Binder design against a TNase-like domain-containing protein

The target is a TNase-like domain-containing protein from Lampropedia puyangensis.

Target sequence: MRNMFLPLALSYISRCLWTAMVAIALVGCQTAAGQSQASRAASGSMSCTIHRISDGDTVRAQCQQGSYRTQVRIRIKAIDAPELRQPYGSASRQALQRLCLRETFTLARQHERDQYGRSLLDLQCKQQDVATFMVEAGLAWAYRATAGDYPHLVAAEARAKRSGKGLWGQANPTPPWAWRHRQ

Starting minibinder: EFSKEEEIEMEEDKLEDKLYDFIRKKFKKEFKKRGISKEKQRRILNDFYVNVFSPLWMEYVKERRAQ

Folding the sequences together gives this model.
């Protein structure tokens, strides 16, 4: 009457249900998300609020459109901030936090992302261009790969360097691309 | 110097990034096998992140913090 094998059978069924749920989620995501995104992507926008600052060029926002809710990782275009544990990394993060925490913006559901899933944005907070603010304060470099497309950031960097602002107060500041290579 | 709460948030961010990167790599292997165009790969990954991964991650963090 009392079978000791029932717990083992439930464990096996639970493992089978997990694998089936993963498979259904992958198929259902593509089918439902593909159809839903295709019908709504061209017209759909989300209302986003910045709720976390990860470092001096990366923030996280909670976004919603009706009952739909998601989180996005945002990489601010055209700048390269000190790594979080690099000199000025904490200062850059804190300055970005003062500027952007709880700020709101609108984001299309289809938008540019890098290969790591980060949303690539020209972000404004408190009616200020964030990239310009960070570079002028000596809290980020103008990003070398896009410097030709952002000559105002190159000029802002030069001004910050001449004035010894922020990280430029250091004798030989290590840029974040060199810091990453040494680590 | 980071507060205790900031260190917890940093660890959560690291875990989220690792989990997504692991899943993204699995998708890329399937895309390569099936010859999926770069544009279609981007749309599939965008839809997955926005519709599935991020909402589930937000629920996980909310439940974890409620304990």
């Amino acid at each position: 009457m009392r079978n000791m094998f029932l717990p083992l059978a439930l464990s096996y069924i639970s493992r089978c249900l997990w694998t089936a749920m993963v498979a259904i989620a992958l198929v259902g995501c593509q089918t439902a998300a593909g159809q839903s995104q295709a019908s709504r992507a061209a017209s759909g926008s989300m209302s986003c609020t910045i709720h976390r600052i990860s470092d001096g060029d990366t923030v996280r926002a909670q976004c919603q459109q009706g009952s739909y809710r998601t989180q996005v990782r945002i990489r601010i275009k055209a700048i390269d901030a000190p790594e979080l544990r690099q000199p000025y990394g904490s200062a850059s993060r804190q300055a970005l936090q003062r500027l952007c925490l709880r700020e709101t913006f609108t984001l299309a559901r289809q938008h540019e992302r890098d290969q790591y899933g980060r949303s690539l944005l020209d972000l404004q907070c408190k009616q200020q261009d964030v990239a310009t603010f960070m570079v002028e304060a000596g809290l980020a470099w103008a990003y070398r790969a896009t410097a030709g497309d952002y000559p105002h950031l190159v000029a802002a960097e030069a001004r910050a360097k001449r004035s010894g602002k922020g990280l430029w107060g250091q004798a030989n500041p290590t840029p974040p691309w060199a810091w990453r290579h040494r680590q | 110097e980071f507060s205790k709460e900031e260190e917890i948030e940093m660890e959560e961010d690291k875990l989220e990034d690792k989990l997504y990167d692991f899943i993204r790599k699995k998708f890329k292997k399937e895309f390569k096998k099936r010859g999926i165009s770069k544009e279609k790969q981007r749309r599939i990954l965008n839809d997955f992140y926005v519709n599935v991964f991020s909402p589930l991650w937000m629920e996980y963090v909310k439940e974890r913090r409620a304990q």

All structures and outcomes here are model predictions, and experiments might show different effects on binding.

How does the starting binder fare with D13E in helix 1 and N46L in helix 2?

Result: The design ranks worse, and the start remains the parent. One replacement lengthens an acid and the other makes a polar site hydrophobic, but neither binder is placed reliably on the target, so contacts cannot explain the drop.

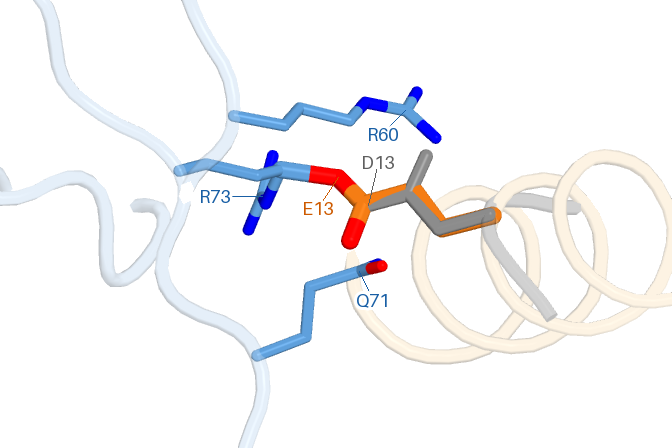
D13E near target R60, Q71 and R73, with the old binder laid onto the new pose, the old side chain gray, the new one orange and target residues blue. Throughout, dashed lines are the polar contacts of just the one model drawn; a bond that most other predictions lack is treated as absent in the text.

What does V52I in helix 2 do?

Result: The ranking is about the same, so the parent stays. Isoleucine adds one carbon to a branched side chain, and the binder's placement remains uncertain.

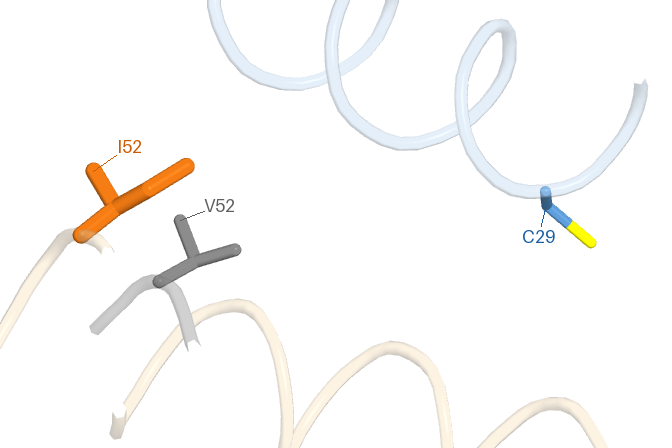
V52I beside target C29.

What happens with D13Q in helix 1?

Result: This is a predicted loss and is dropped. Glutamine removes a negative charge, but charge alone may not be the reason, and there is still no dependable pose to interpret.

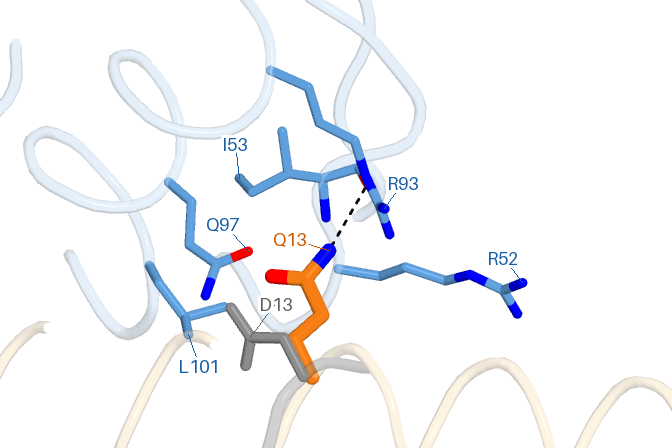
D13Q near target R52, R93 and Q97, with the old binder laid onto the new pose.

How does M58E in helix 2 compare?

Result: It brings a large predicted gain and becomes the parent. The binder now has a credible pose, with its E58 resting against target Q71. A carboxylate plausibly suits this polar, arginine-rich region better than methionine does.

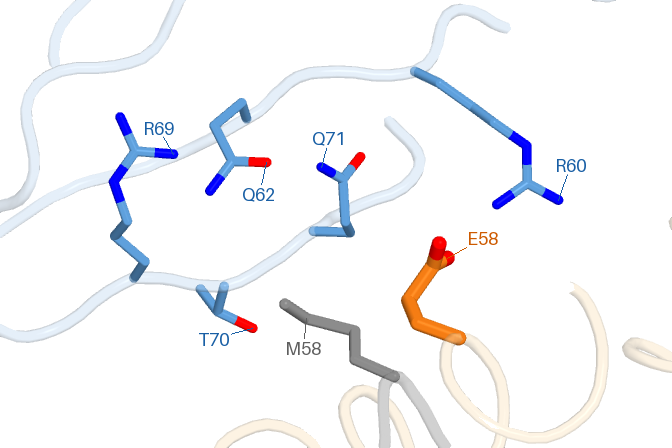
M58E with target R60, T70 and Q71.

What follows from Y20F in helix 1 and R42W in helix 2?

Result: The design is expected to be a much weaker binder and is discarded. Binder Y20 lies against target Q115, Y116 and G117; phenylalanine, lacking the hydroxyl, keeps only the last two. Tryptophan leans on target Q110 and H111, which arginine only grazed, but binder R43 loses target Q110 and binder N46 loses its hydrogen bond to the target H111 backbone. Either replacement could be responsible.

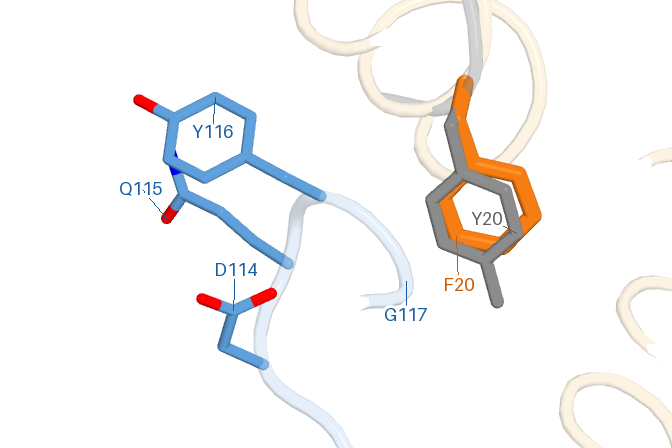
Y20F against target Q115, Y116 and G117.

What is the effect of D17I in helix 1?

Result: It ranks far worse than the parent. Binder D17 forms a salt bridge with target R73 and touches target Y116. Isoleucine keeps only the Y116 contact, suggesting that the charge pair matters.

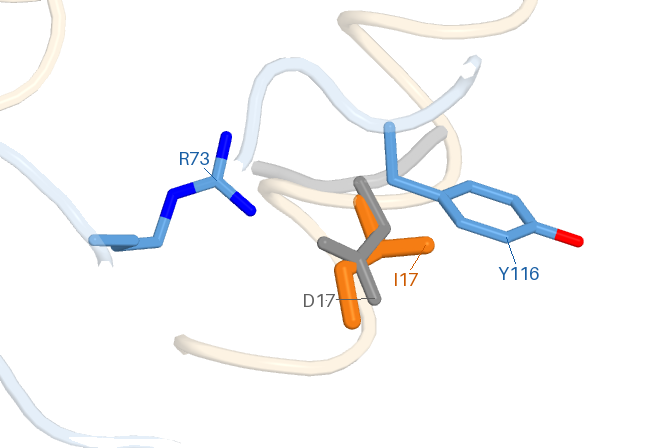
D17I with target R73 and Y116.

How does D17Y fare at the same position?

Result: A large predicted loss leaves the parent in place. Tyrosine lies against target R73 and R118 but gives up the salt bridge and target Y116. Binder F2 also loses target R85, and binder R43 and N46 lose target Q110. Both replacements of D17 point to a need for negative charge.

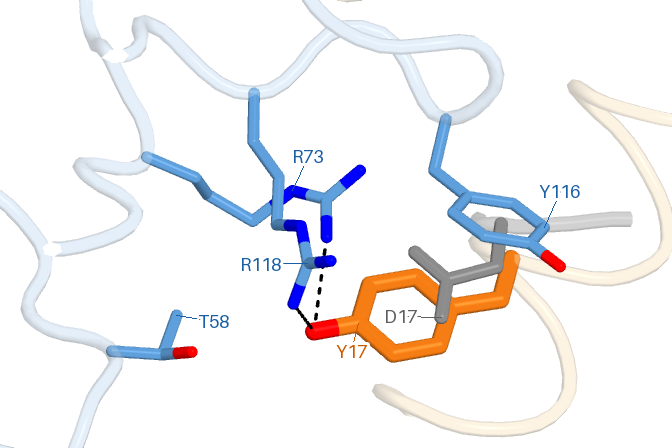
D17Y among target R73, Y116 and R118.

What do Y20E in helix 1 and D47N in helix 2 do together?

Result: The pair is far inferior by the score and is dropped. In a different pose, binder E20 forms salt bridges with target R60 and R73, abandoning the target's Q115 to G117 loop. Binder N47 loses aspartate's faint contact with target Q110. The new charge pairs apparently cannot make up for what is lost.

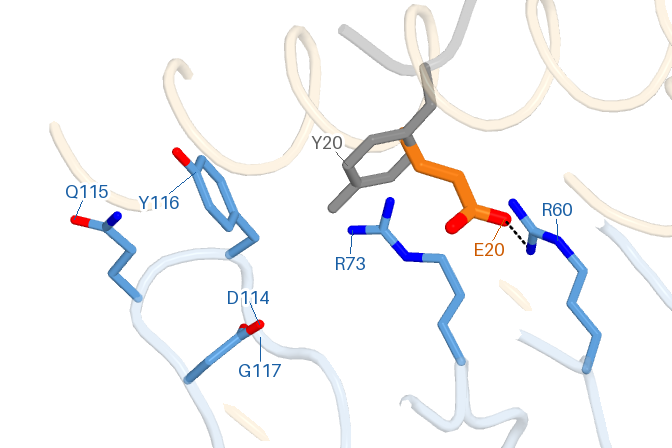
Y20E with target R60, R73 and the D114 to G117 loop.

What comes of R43N in helix 2 and Q67L at the binder's C-terminus?

Result: The design ranks better and becomes the parent. Binder position 43 touches target Q110 with either side chain, and position 67 has no lasting contact before or after. Binder Y49 gains packing on target V72, while binder R24 loses a hydrogen bond to the target Q115 backbone. Less positive charge may suit this basic target, but the contacts give no clear explanation.

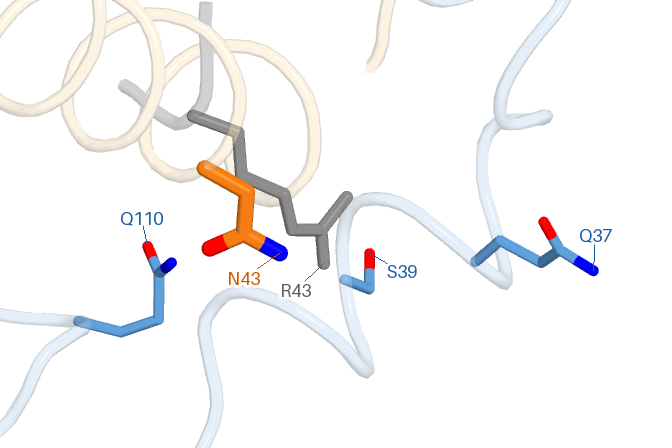
R43N near target Q37, S39 and Q110.

How do E30R and R34K, both in helix 1, compare with this parent?

Result: They give a large predicted loss and are discarded. Binder E30 rests on target V22 and L26, and binder R34 on L26; neither replacement holds a steady contact. Binder R24 regains its hydrogen bond, but binder Y49 loses target V72 and binder S54 loses its hydrogen bond to target T70, suggesting a disturbance that reaches helix 2.

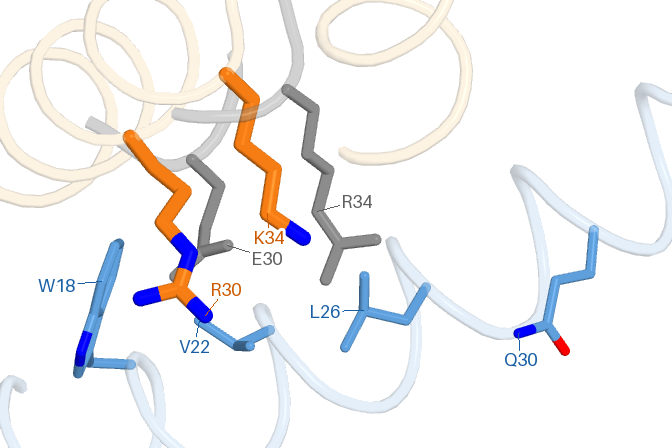
E30R and R34K near target W18, V22 and L26.

What happens with E7D and R24M in helix 1?

Result: A weaker binder is expected, so the parent stays. The shorter acid keeps the salt bridge to target R85, while methionine only brushes target Q115, where arginine packed. Binder Y49 gains a hydrogen bond to the target Q71 backbone. Looser contact with Q115 may contribute, though the replacements are not separated.

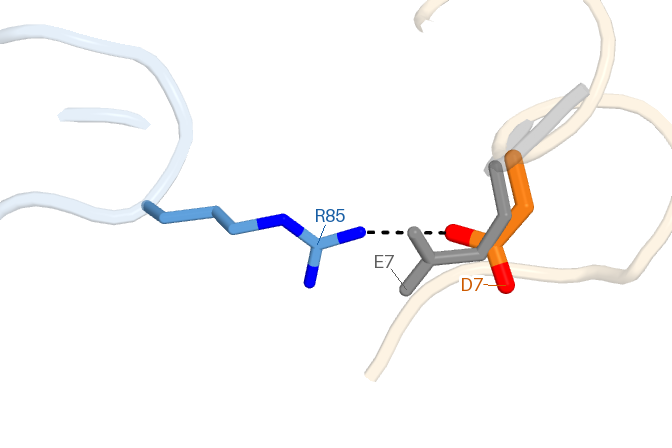
E7D facing target R85.

What is the effect of I23L in helix 1 with N43K in helix 2?

Result: The design ranks far worse and is dropped. Leucine loses isoleucine's packing on target W18, and lysine hardly reaches target Q110, which asparagine lay against. Binder Y49 and S54 lose target V72 and T70, respectively. Altered shape, added positive charge or both could be at fault.

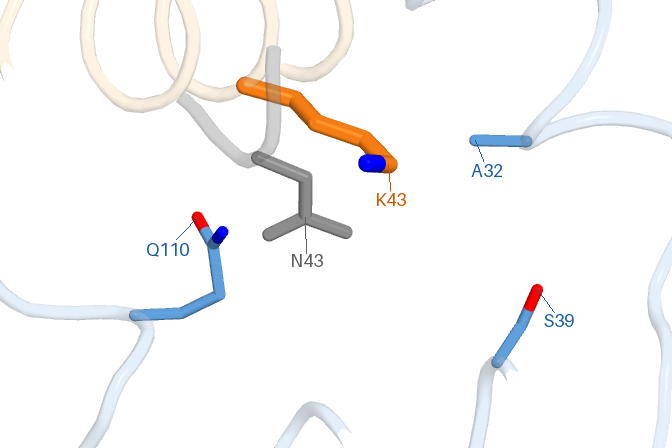
N43K near target A32, S39 and Q110.

How do F27W in helix 1 and E58T in helix 2 fare?

Result: The prediction is essentially unchanged, and the parent is kept. The larger ring moves from target V22, A25 and L26 to W18 and M21. Threonine loses glutamate's hydrogen bond to the target Q71 backbone and scarcely touches that residue. The binder's hydrogen bond to target T70 passes from S54 to the V50 backbone. Gains and losses may be cancelling.

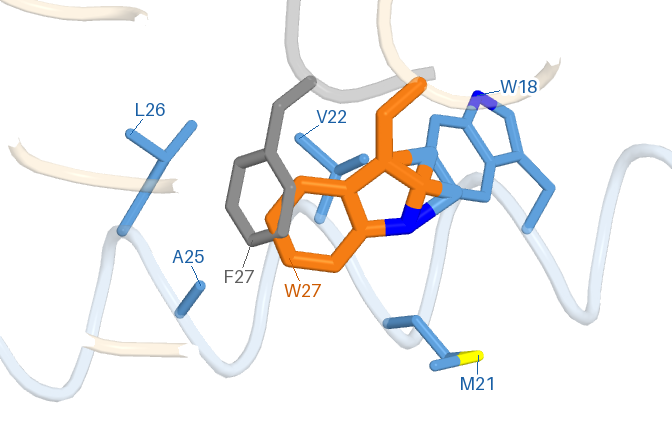
F27W among target W18, M21, V22, A25 and L26.

What follows from E16L in helix 1 and N43L in helix 2?

Result: This design is far inferior by the score and is discarded. Binder L16 still touches target R73 but cannot form glutamate's salt bridges to target R60 and R73, while binder L43 keeps target Q110. The pose shifts, and binder M10, N46 and Y49 lose target R85, H111 and V72, respectively. The missing charge is a likely cause, though it is not isolated.

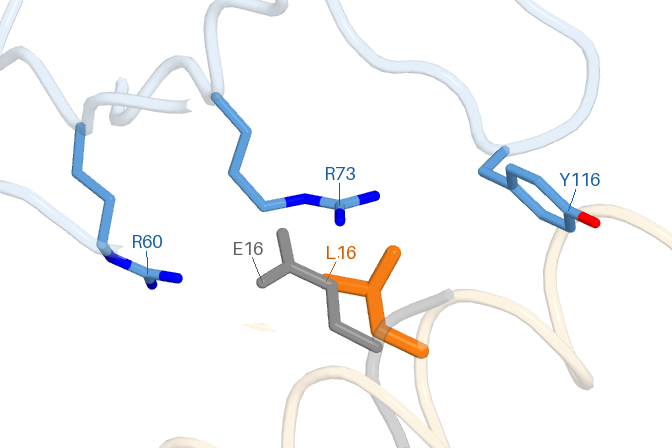
E16L with target R60, R73 and Y116.

What does S54L in helix 2 do?

Result: The predicted loss is large, and the parent stands. Binder S54 hydrogen bonds to target T70 and the Q71 backbone; with leucine, the binder has no reliable placement. Leucine lacks the hydroxyl and is probably too bulky here.

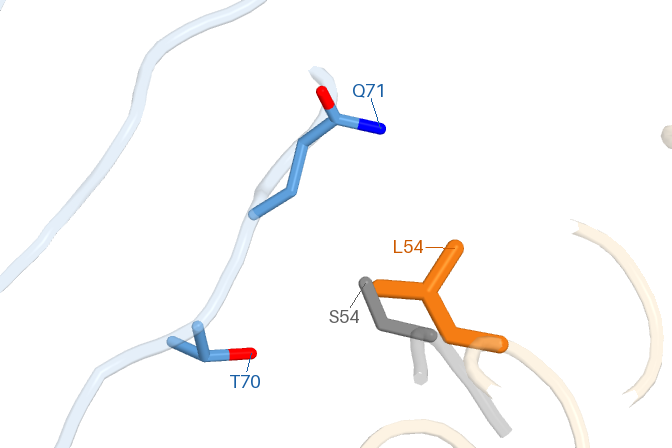
S54L beside target T70 and Q71.

How do V50I and N51R in helix 2 compare?

Result: The design is expected to be a stronger binder and is carried forward. Isoleucine keeps valine's packing on target T70, adds target M46 and makes a backbone hydrogen bond to target Y68. Arginine lies against Y68, whereas asparagine only skimmed target Y68 and R109. As the pose shifts, binder D47 gains a salt bridge with target R109 and binder N46 a hydrogen bond to its backbone. The longer side chains may jointly fill this surface better.

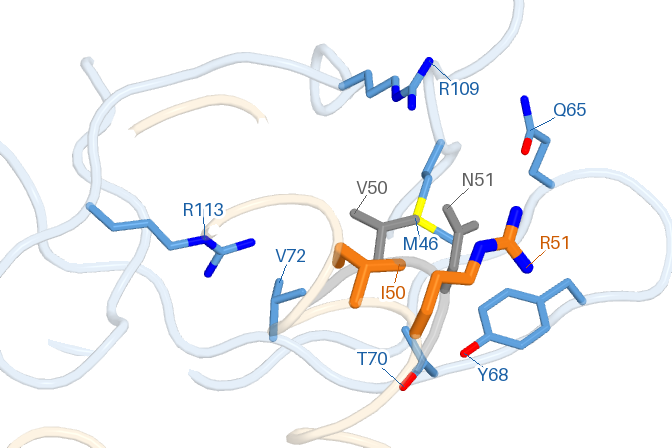
V50I and N51R with target M46, Y68, T70 and R109.

That design is the best overall. It carries R43N, V50I, N51R, M58E and Q67L, ranks far better than the start and has a confidently predicted interface.

Final sequence: EFSKEEEIEMEEDKLEDKLYDFIRKKFKKEFKKRGISKEKQRNILNDFYIRVFSPLWEEYVKERRAL

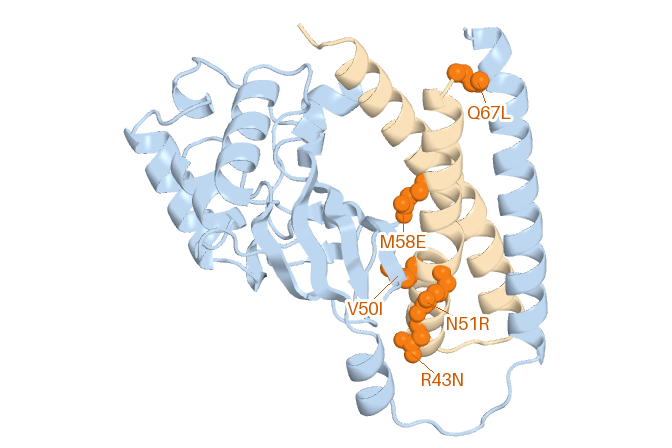
The whole final complex, with the target pale blue, the binder pale orange and side chains that differ from the start as orange spheres.

The predictions favor acids along helix 1 facing the target's arginines. Binder D17 pairs with target R73 and has the most direct support; binder E16 pairs with target R60 and R73, D13 with R52 and R60, and E7 with R85. They also favor keeping binder Y20 against the target's Q115 to G117 loop, although it is only replaced alongside other residues.

In helix 2, the target's Y68 to V72 stretch appears to want a small hydrogen-bonding side chain at binder position 54, a polar one such as glutamate at 58, and larger packing residues at 49 to 51. Binder N46 and D47 hold the target's R109 to R113 loop. Hydrophobic binder residues, including F27, L56 and Y60, cover the target's N-terminal helical region, though those contacts vary between poses. The changes to avoid are chiefly those that remove the acid at binder position 17, and probably 16, or put a bulky hydrophobic side chain at 54.